The target is an ester cyclase from Catellatospora bangladeshensis, possibly a single domain of it: MTNDEVARNLQTMDELDFRAWNGADWHGSFARCHTDDVVVELHGQPRTHGIDEHIDAMKAIVDSAGGTPPQVASHPIAFGSGEWTCVVGEFEDGRRMVTIAKWRDGAIAEEHIWL

The starting design is a minibinder of 82 residues: RRRLGLFEDAEELVEAFVEVLEIIRRFDSSFAEFYPLFARIFFNAAEQEIRRAPRSERRRFRRLLRRFRRELRRFYRRYARR

Folding the sequences together gives this model.
């Protein structure tokens, strides 16, 4: 994975949080940021296999939060190496999360989230 | 927003690592499992950043990262035993 590919993957992390998640664009940009077979490990939740399961799990979180996605305001820390990225997301309420992602062909194939 | 390639000195690299580590550490069951992956991503990214640094700084950055890596391994062993 070249440095240019890492930079592109980090741009896709921005698109994932600031457009797809914040705008609840599940079947558009959210799905596009992941491989069809993505495996997602959200700490404290069952692991999901495939983008459809991931979307269903994210919709459930949004429903439990009152129907609006908790908004990601910024990425104060973002870096990557090889096929991996590590990004800290800061929500509008000040909480921070860590996302470690493994990439394949410009999309996330494996995702680990700590909220 | 901090990204590798925007770090002005070795202290900024260390600060970014510590912030990520503190977030992961709050999730006690995940820390021991994911520290090796996180450390590998970070130190590989930091090495790439060192290659972009001025020649006069590279030796200093590498020394700092080696010392930091040793200190973190001690820290990790204490937490991984929980």
């Amino acid at each position: 994975m070249t440095n240019d590919e890492v930079a592109r993957n980090l741009q896709t992390m921005d698109e994932l949080d600031f457009r797809a998640w914040n705008g609840a664009d599940w079947h558009g940009s959210f799905a596009r940021c992941h491989t069809d077979d993505v495996v997602v490990e959200l700490h404290g939740q069952p692991r999901t296999h495939g983008i459809d399961e991931h979307i269903d799990a994210m919709k459930a979180i949004v429903d439990s939060a009152g129907g609006t996605p908790p908004q990601v305001a910024s990425h104060p820390i973002a870096f990557g190496s090889g096929e991996w990225t590590c990004v800290v997301g800061e929500f509008e309420d000040g909480r921070r999360m860590v996302t470690i992602a493994k990439w394949r062909d410009g999309a996330i194939a494996e995702e680990h989230i700590w909220l | 927003r901090r990204r590798l390639g925007l770090f002005e000195d070795a202290e900024e690299l260390v600060e970014a690592f510590v912030e990520v580590l503190e977030i992961i550490r709050r999730f006690d069951s995940s820390f021991a499992e994911f520290y090796p992956l996180f450390a590998r991503i970070f130190f590989n990214a930091a090495e790439q950043e060192i290659r972009r640094a001025p020649r006069s700084e590279r030796r200093r950055f590498r020394r700092l990262l080696r010392r930091f890596r040793r200190e973190l391994r001690r820290f990790y062993r204490r937490y991984a035993r929980r």

The site is a largely hydrophobic face of the target's strands, including Ile77, Phe79, Trp84, Cys86, Val98, Ile100 and Trp114, with Arg96 at one side and the N-terminal helix at another. The binder covers it with its first two helices, the loop between them and its N-terminal loop.

All structures here are computed, and each effect comes from comparing a model's predicted interfaces, not from measurement. Each trial makes several swaps in the template, the best design so far, and they are kept only if the prediction improves.

Trial 1 combines L4A, L37F and Q48H, which seem to diminish predicted affinity sharply. In the template, Leu4 rests on the target's Phe79 and helix 2's Leu37 on its Trp84, while Gln48 hardly reaches the target. Alanine shortens one contact and phenylalanine may crowd the other, but the variant has no reliable placement to inspect.

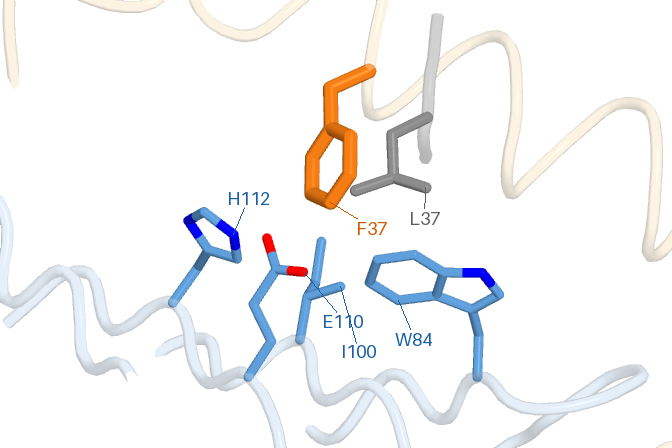
L37F near the target's Trp84, Ile100 and His112, with the old side chain gray, the new one orange and target residues blue. Only one of the repeated predictions is pictured each time, with dashes for its possible hydrogen bonds; the discussion ignores those that don't recur across predictions.

Trial 2 makes A16F, R40K and N44Q. What they do, basically, is leave predicted binding as it was. Position 16 in helix 1 meets the target's Ile77 as either alanine or phenylalanine, and the other swaps are peripheral. The binder's Glu19 loses its salt bridge to the target's Arg96, while smaller contacts come and go. The starting design remains the template.

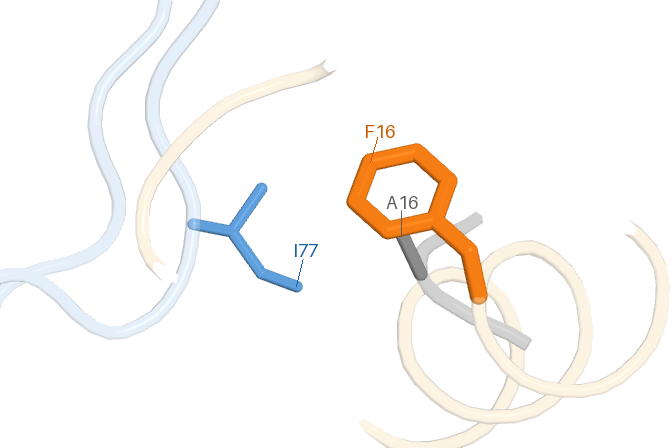
A16F beside the target's Ile77, with the old binder laid onto the new pose.

Trial 3 brings V20N, L37F and F38I. Given these, the model would expect greatly diminished binding. Helix 1's Val20 sits against the target's Ile77, Cys86 and Val98, and helix 2's Phe38 against its Phe79, Cys86 and Ile100. No dependable pose emerges. A polar amide probably suits this greasy surface poorly, though the lost ring at 38 or the added one at 37 could also matter.

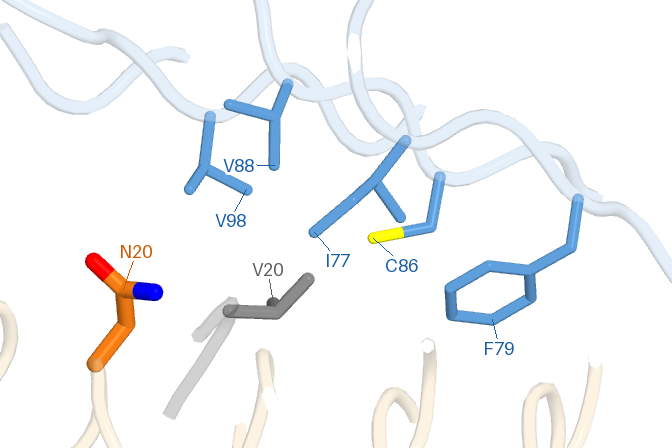
V20N among the target's Ile77, Cys86 and Val98, with the variant laid onto the template's pose.

Trial 4 makes R1M, E11R, I23L and F34H. From what the model says, they likely diminish binding a great deal. The template's Arg1 pairs with the target's Asp14, Ile23 touches its Val88, Arg96 and Val98, and Phe34 lies on its His112 and Trp114; Glu11 has no lasting partner. Removing that charge pair and putting polar histidine at 34 are plausible costs, but the variant's position is too uncertain to tell.

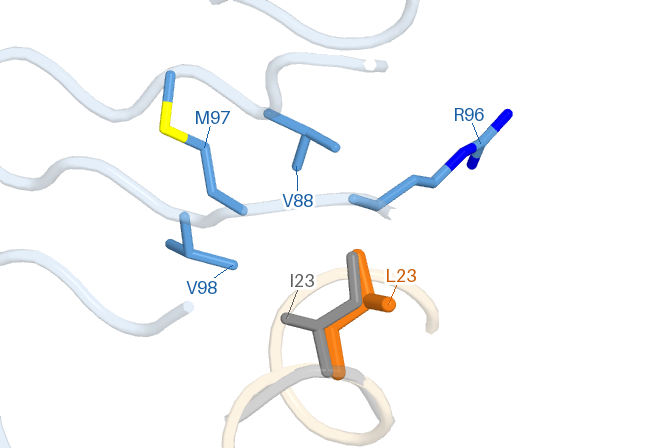
I23L near the target's Val88, Arg96 and Val98.

Trial 5 introduces R3M, F27W and F34T. Seemingly, this variant's modelled affinity is lower than the template's. Met3 gains contacts with the target's Ala78 and Phe79. In the loop between the helices, Trp27 hydrogen-bonds to the backbone of the target's Leu115 but gives up its His43. Thr34 keeps the target's Trp114 and loses His112, suggesting that threonine is too short here.

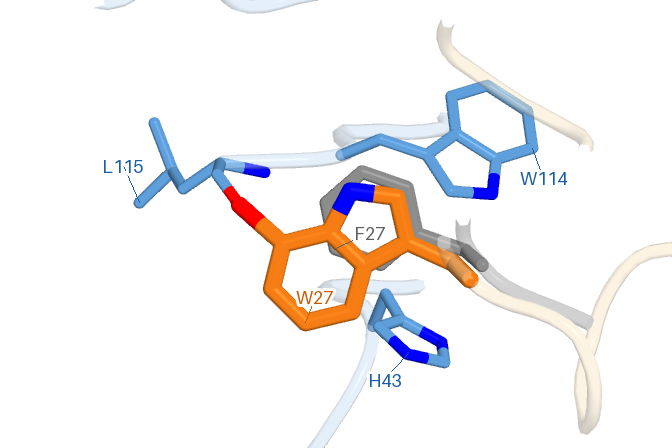
F27W beside the target's His43, Trp114 and Leu115.

Trial 6 combines R1H, A16Y and F27W, which seem to leave predicted affinity intact, so the template stands. Position 1 trades its salt bridge for contact with the target's Pro76, Tyr16 stays on its Ile77, and Trp27 now only grazes it. Since F27W is tolerated here, it is probably not the sole cause of the decline in trial 5.

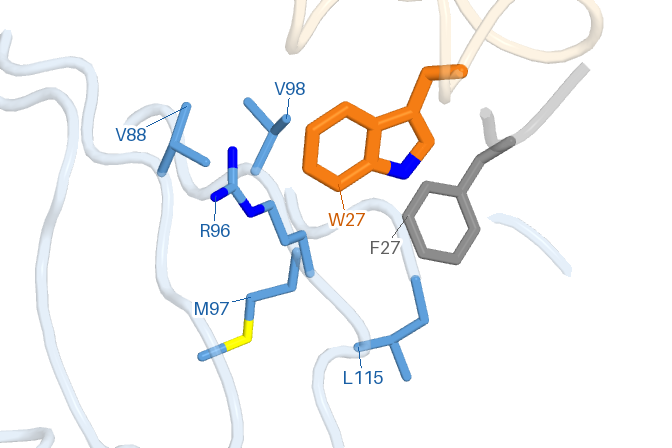
F27W near the target's Arg96, Val98 and Leu115, with the old binder laid onto the new pose.

Trial 7 makes V20L, L37V and A45V. What they do, basically, is boost predicted binding, and this variant becomes the template. The longer Leu20 keeps the target's Ile77 and reaches its Phe79, leaving Cys86 and Val98. Val37 still meets the target's Trp84, and Val45 its Phe79, while the binder's Phe31 gains contact with its Trp114. Resizing these hydrophobic side chains may seat the helices better, though no single swap can take the credit.

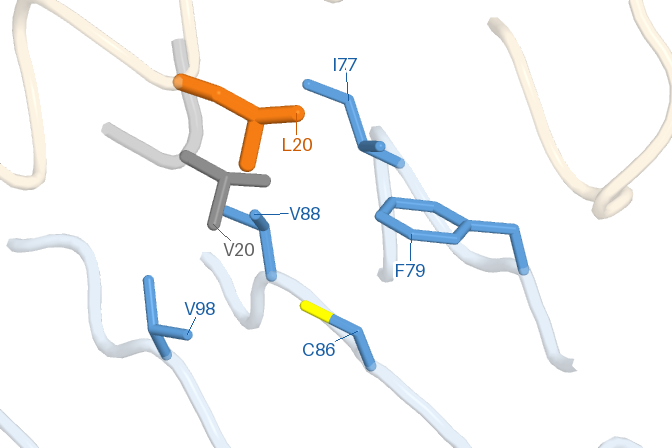
V20L among the target's Ile77, Phe79, Cys86 and Val98.

Trial 8 brings G5Y, L6G and F34M. Given these, the model would expect improved binding, so they join the template. Phe34 was touching the target's Ile100, His112 and Trp114; Met34 keeps them all and adds Trp84. A long, flexible, nonpolar chain plausibly fits between those rings better than a rigid one. Tyr5 and Gly6 only brush the target, but they may reshape the N-terminal loop, where Phe7 now reaches the target's Ile77.

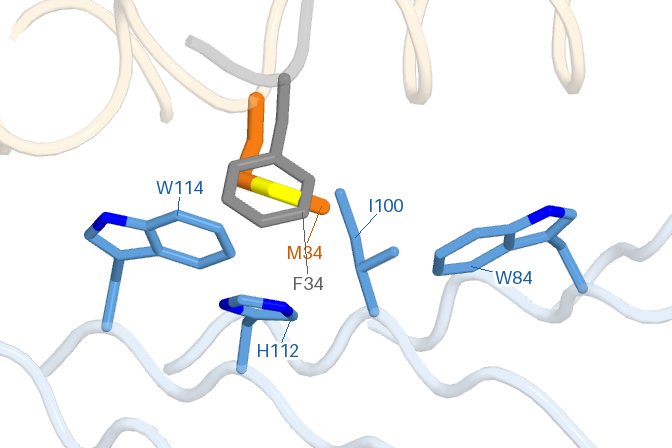
F34M among the target's Trp84, Ile100, His112 and Trp114.

Trial 9 makes E19D, L20D and N44S. From what the model says, they likely diminish binding severely. The template's Glu19 pairs with the target's Arg96, Leu20 covers its Ile77 and Phe79, and Asn44 hydrogen-bonds to its Ser81. The variant cannot be placed reliably. Burying a charge at 20 is a likely cost, and the shorter chains at 19 and 44 may miss their partners.

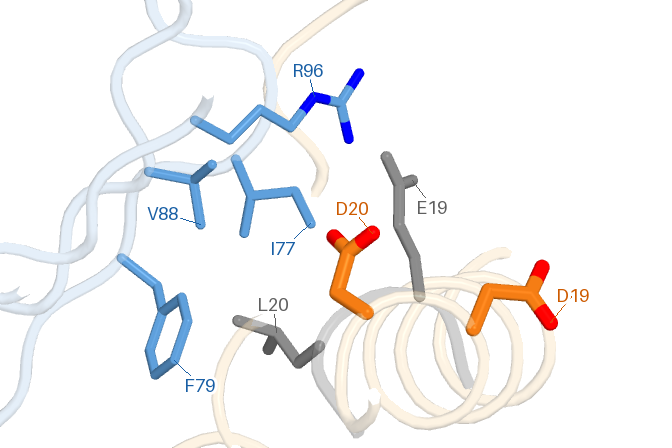
L20D and E19D near the target's Ile77, Phe79 and Arg96, with the variant laid onto the template's pose.

Trial 10 introduces G6N, L20V and F31Y. Seemingly, the variant's computed affinity is far lower than the template's. The binder shifts, and Val20 returns to the target's Cys86 and Val98. Helix 2's Phe31 lay on the target's Ile100 and Trp114, whereas Tyr31 makes no stable contact, nor does Asn6. Valine was workable in the starting design, so the added hydroxyl at 31, facing nonpolar neighbours, may share the blame.

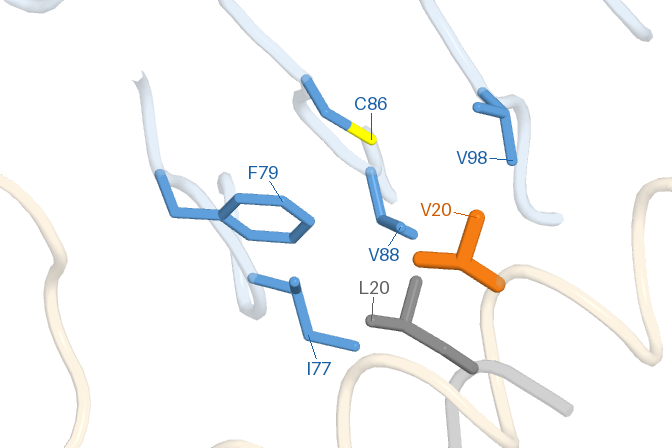
L20V among the target's Ile77, Phe79, Cys86 and Val98.

Trial 11 combines R3L, F31A, M34A and F38H, which seem to diminish predicted affinity drastically. Arg3 has no regular partner, but the other positions form a stripe along helix 2 that converges on the target's Ile100. The alanines and histidine strip much of its hydrophobic surface, which probably explains why no convincing complex forms.

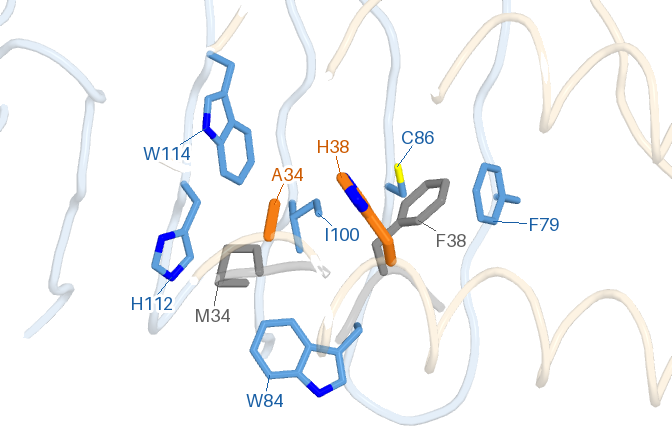
M34A and F38H near the target's Trp84, Cys86, Ile100 and Trp114, with the variant laid onto the template's pose.

Trial 12 makes I23E, F27L, E49L and F75L. What they do, basically, is boost modelled binding, and they are carried into the template. Glu23 keeps isoleucine's contacts with the target's Val88 and Arg96 and adds a salt bridge to that arginine, a natural match at the edge of a hydrophobic patch. Leu27 holds the target's Val98 and Trp114 but releases Leu115, whose backbone now bonds to the binder's Arg26. The binder's Arg3 and Tyr5 gain backbone hydrogen bonds to the target's Asn3. Positions 49 and 75 stay clear of the target, so contacts say nothing about their part.

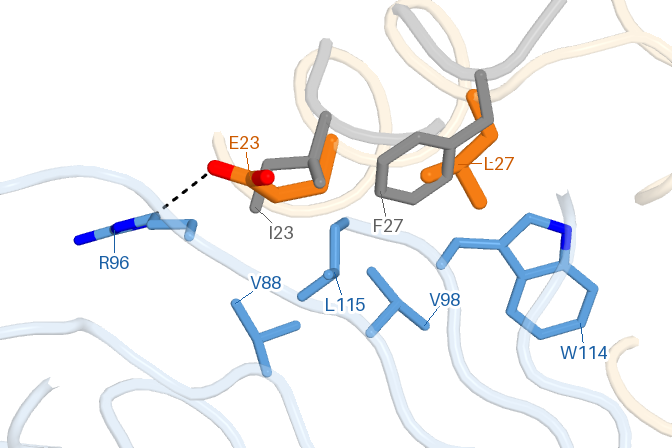
F27L and I23E beside the target's Val88, Arg96, Val98 and Trp114.

Trial 13 brings R2Q, G6F and E19Q. Given these, the model would expect diminished binding. Gln19 still touches the target's Ile77 but, being neutral, cannot form a salt bridge with Arg96. That bridge vanished harmlessly in trial 2, so the loop may matter too. Gln2 and Phe6 only skim the target, and the loop's hydrogen bonds to its Asn3 and Gly80 disappear.

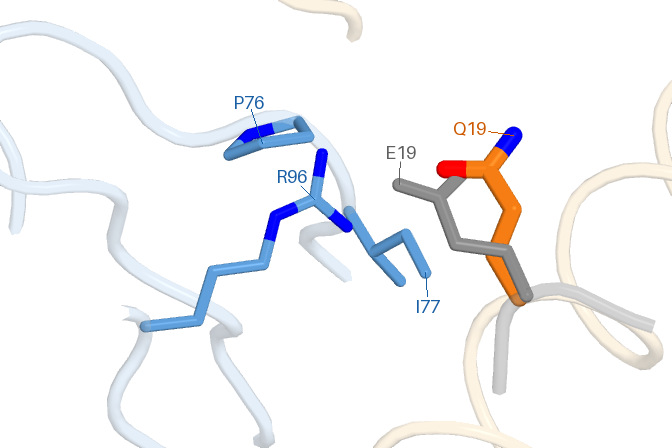
E19Q beside the target's Ile77 and Arg96.

Trial 14 makes R3K, L4I, L20R and L27N. From what the model says, they likely diminish binding heavily, leaving no trustworthy pose. Lys3 and Ile4 are mild changes beside the target's Asn3. However, Arg20 puts a charge where leucine covered the target's Ile77 and Phe79, and Asn27 puts an amide where leucine met its Val98 and Trp114. Both presumably give up favorable hydrophobic burial.

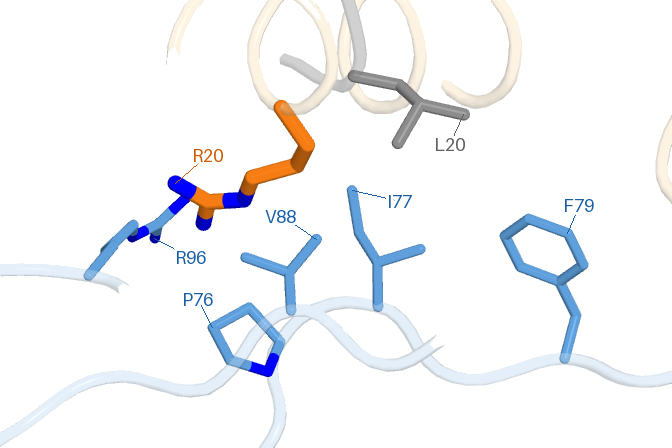
L20R near the target's Ile77, Phe79 and Arg96, with the variant laid onto the template's pose.

Trial 15 introduces L4T, G6M and F31I. Seemingly, the variant's predicted affinity falls far below the template's. Thr4 loses leucine's contact with the target's Asn3, Met6 merely brushes its Ala78, and the loop's hydrogen bonds to Asn3 break again. The loop may now depend on glycine's flexibility at 6. Ile31 also keeps only the target's Trp114, losing Ile100.

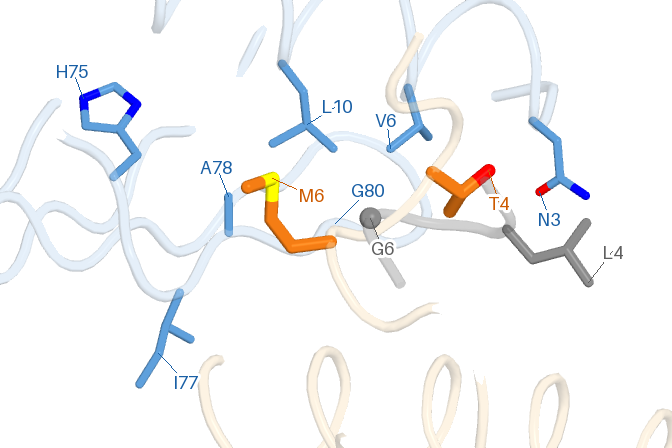
G6M and L4T near the target's Asn3, Leu10 and Ala78.

Trial 16 combines R2N, R26Y and V37I, which seem to diminish predicted affinity. Arg26, at the end of helix 1, hydrogen-bonds to the backbone of the target's Arg96 and Leu115, whereas Tyr26 has no lasting contact. That is the most visible loss, since position 2 was marginal and Ile37 still meets the target's Trp84.

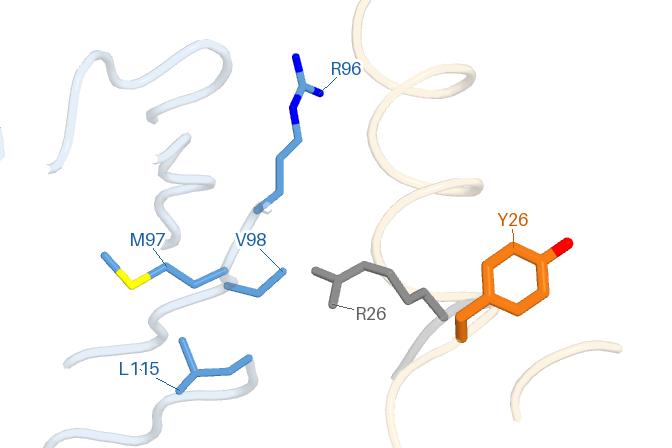
R26Y near the target's Arg96 and Leu115.

The best design overall comes from trial 12 and also carries the swaps of trials 7 and 8. It is predicted to bind far better than the starting design, with a confidently modelled interface.

Its sequence is: RRRLYGFEDAEELVEAFVELLEEIRRLDSSFAEMYPVFARIFFNVAEQLIRRAPRSERRRFRRLLRRFRRELRRLYRRYARR

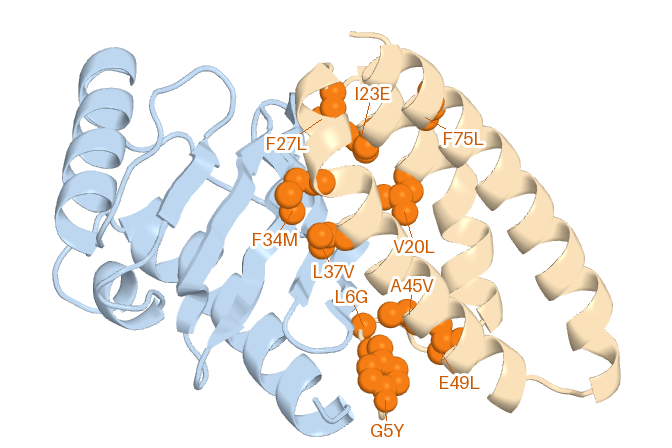
The final complex, with the target pale blue, the binder pale orange and the side chains that differ from the start as orange spheres.

For this target, the predictions favor a nonpolar centre with polar contacts around it, although no swap was tested alone. On helix 1, they favor leucine at 20 over the target's Ile77 and Phe79, followed by leucine at loop position 27 against its Val98 and Trp114. On helix 2, they favor Phe31, flexible Met34 and Phe38 around the target's Ile100, compact Val37 on its Trp84, and Ile41 and Phe42 on its Phe79. At the rim, they favor the binder's Glu19 and Glu23 facing the target's Arg96, with Arg26 reaching the nearby backbone. They also favor an N-terminal loop with Leu4, Tyr5 and Gly6 that can hydrogen-bond to the target's Asn3 and Gly80.

Aromatic bulk at binder position 16 appears tolerated but brings no predicted gain. The changes to avoid, going by the weaker predictions, are polar or charged residues at 20 and 27, smaller or more polar ones at 31, 34 and 38, phenylalanine at 37, and replacing Arg26 or, once it is in place, Gly6.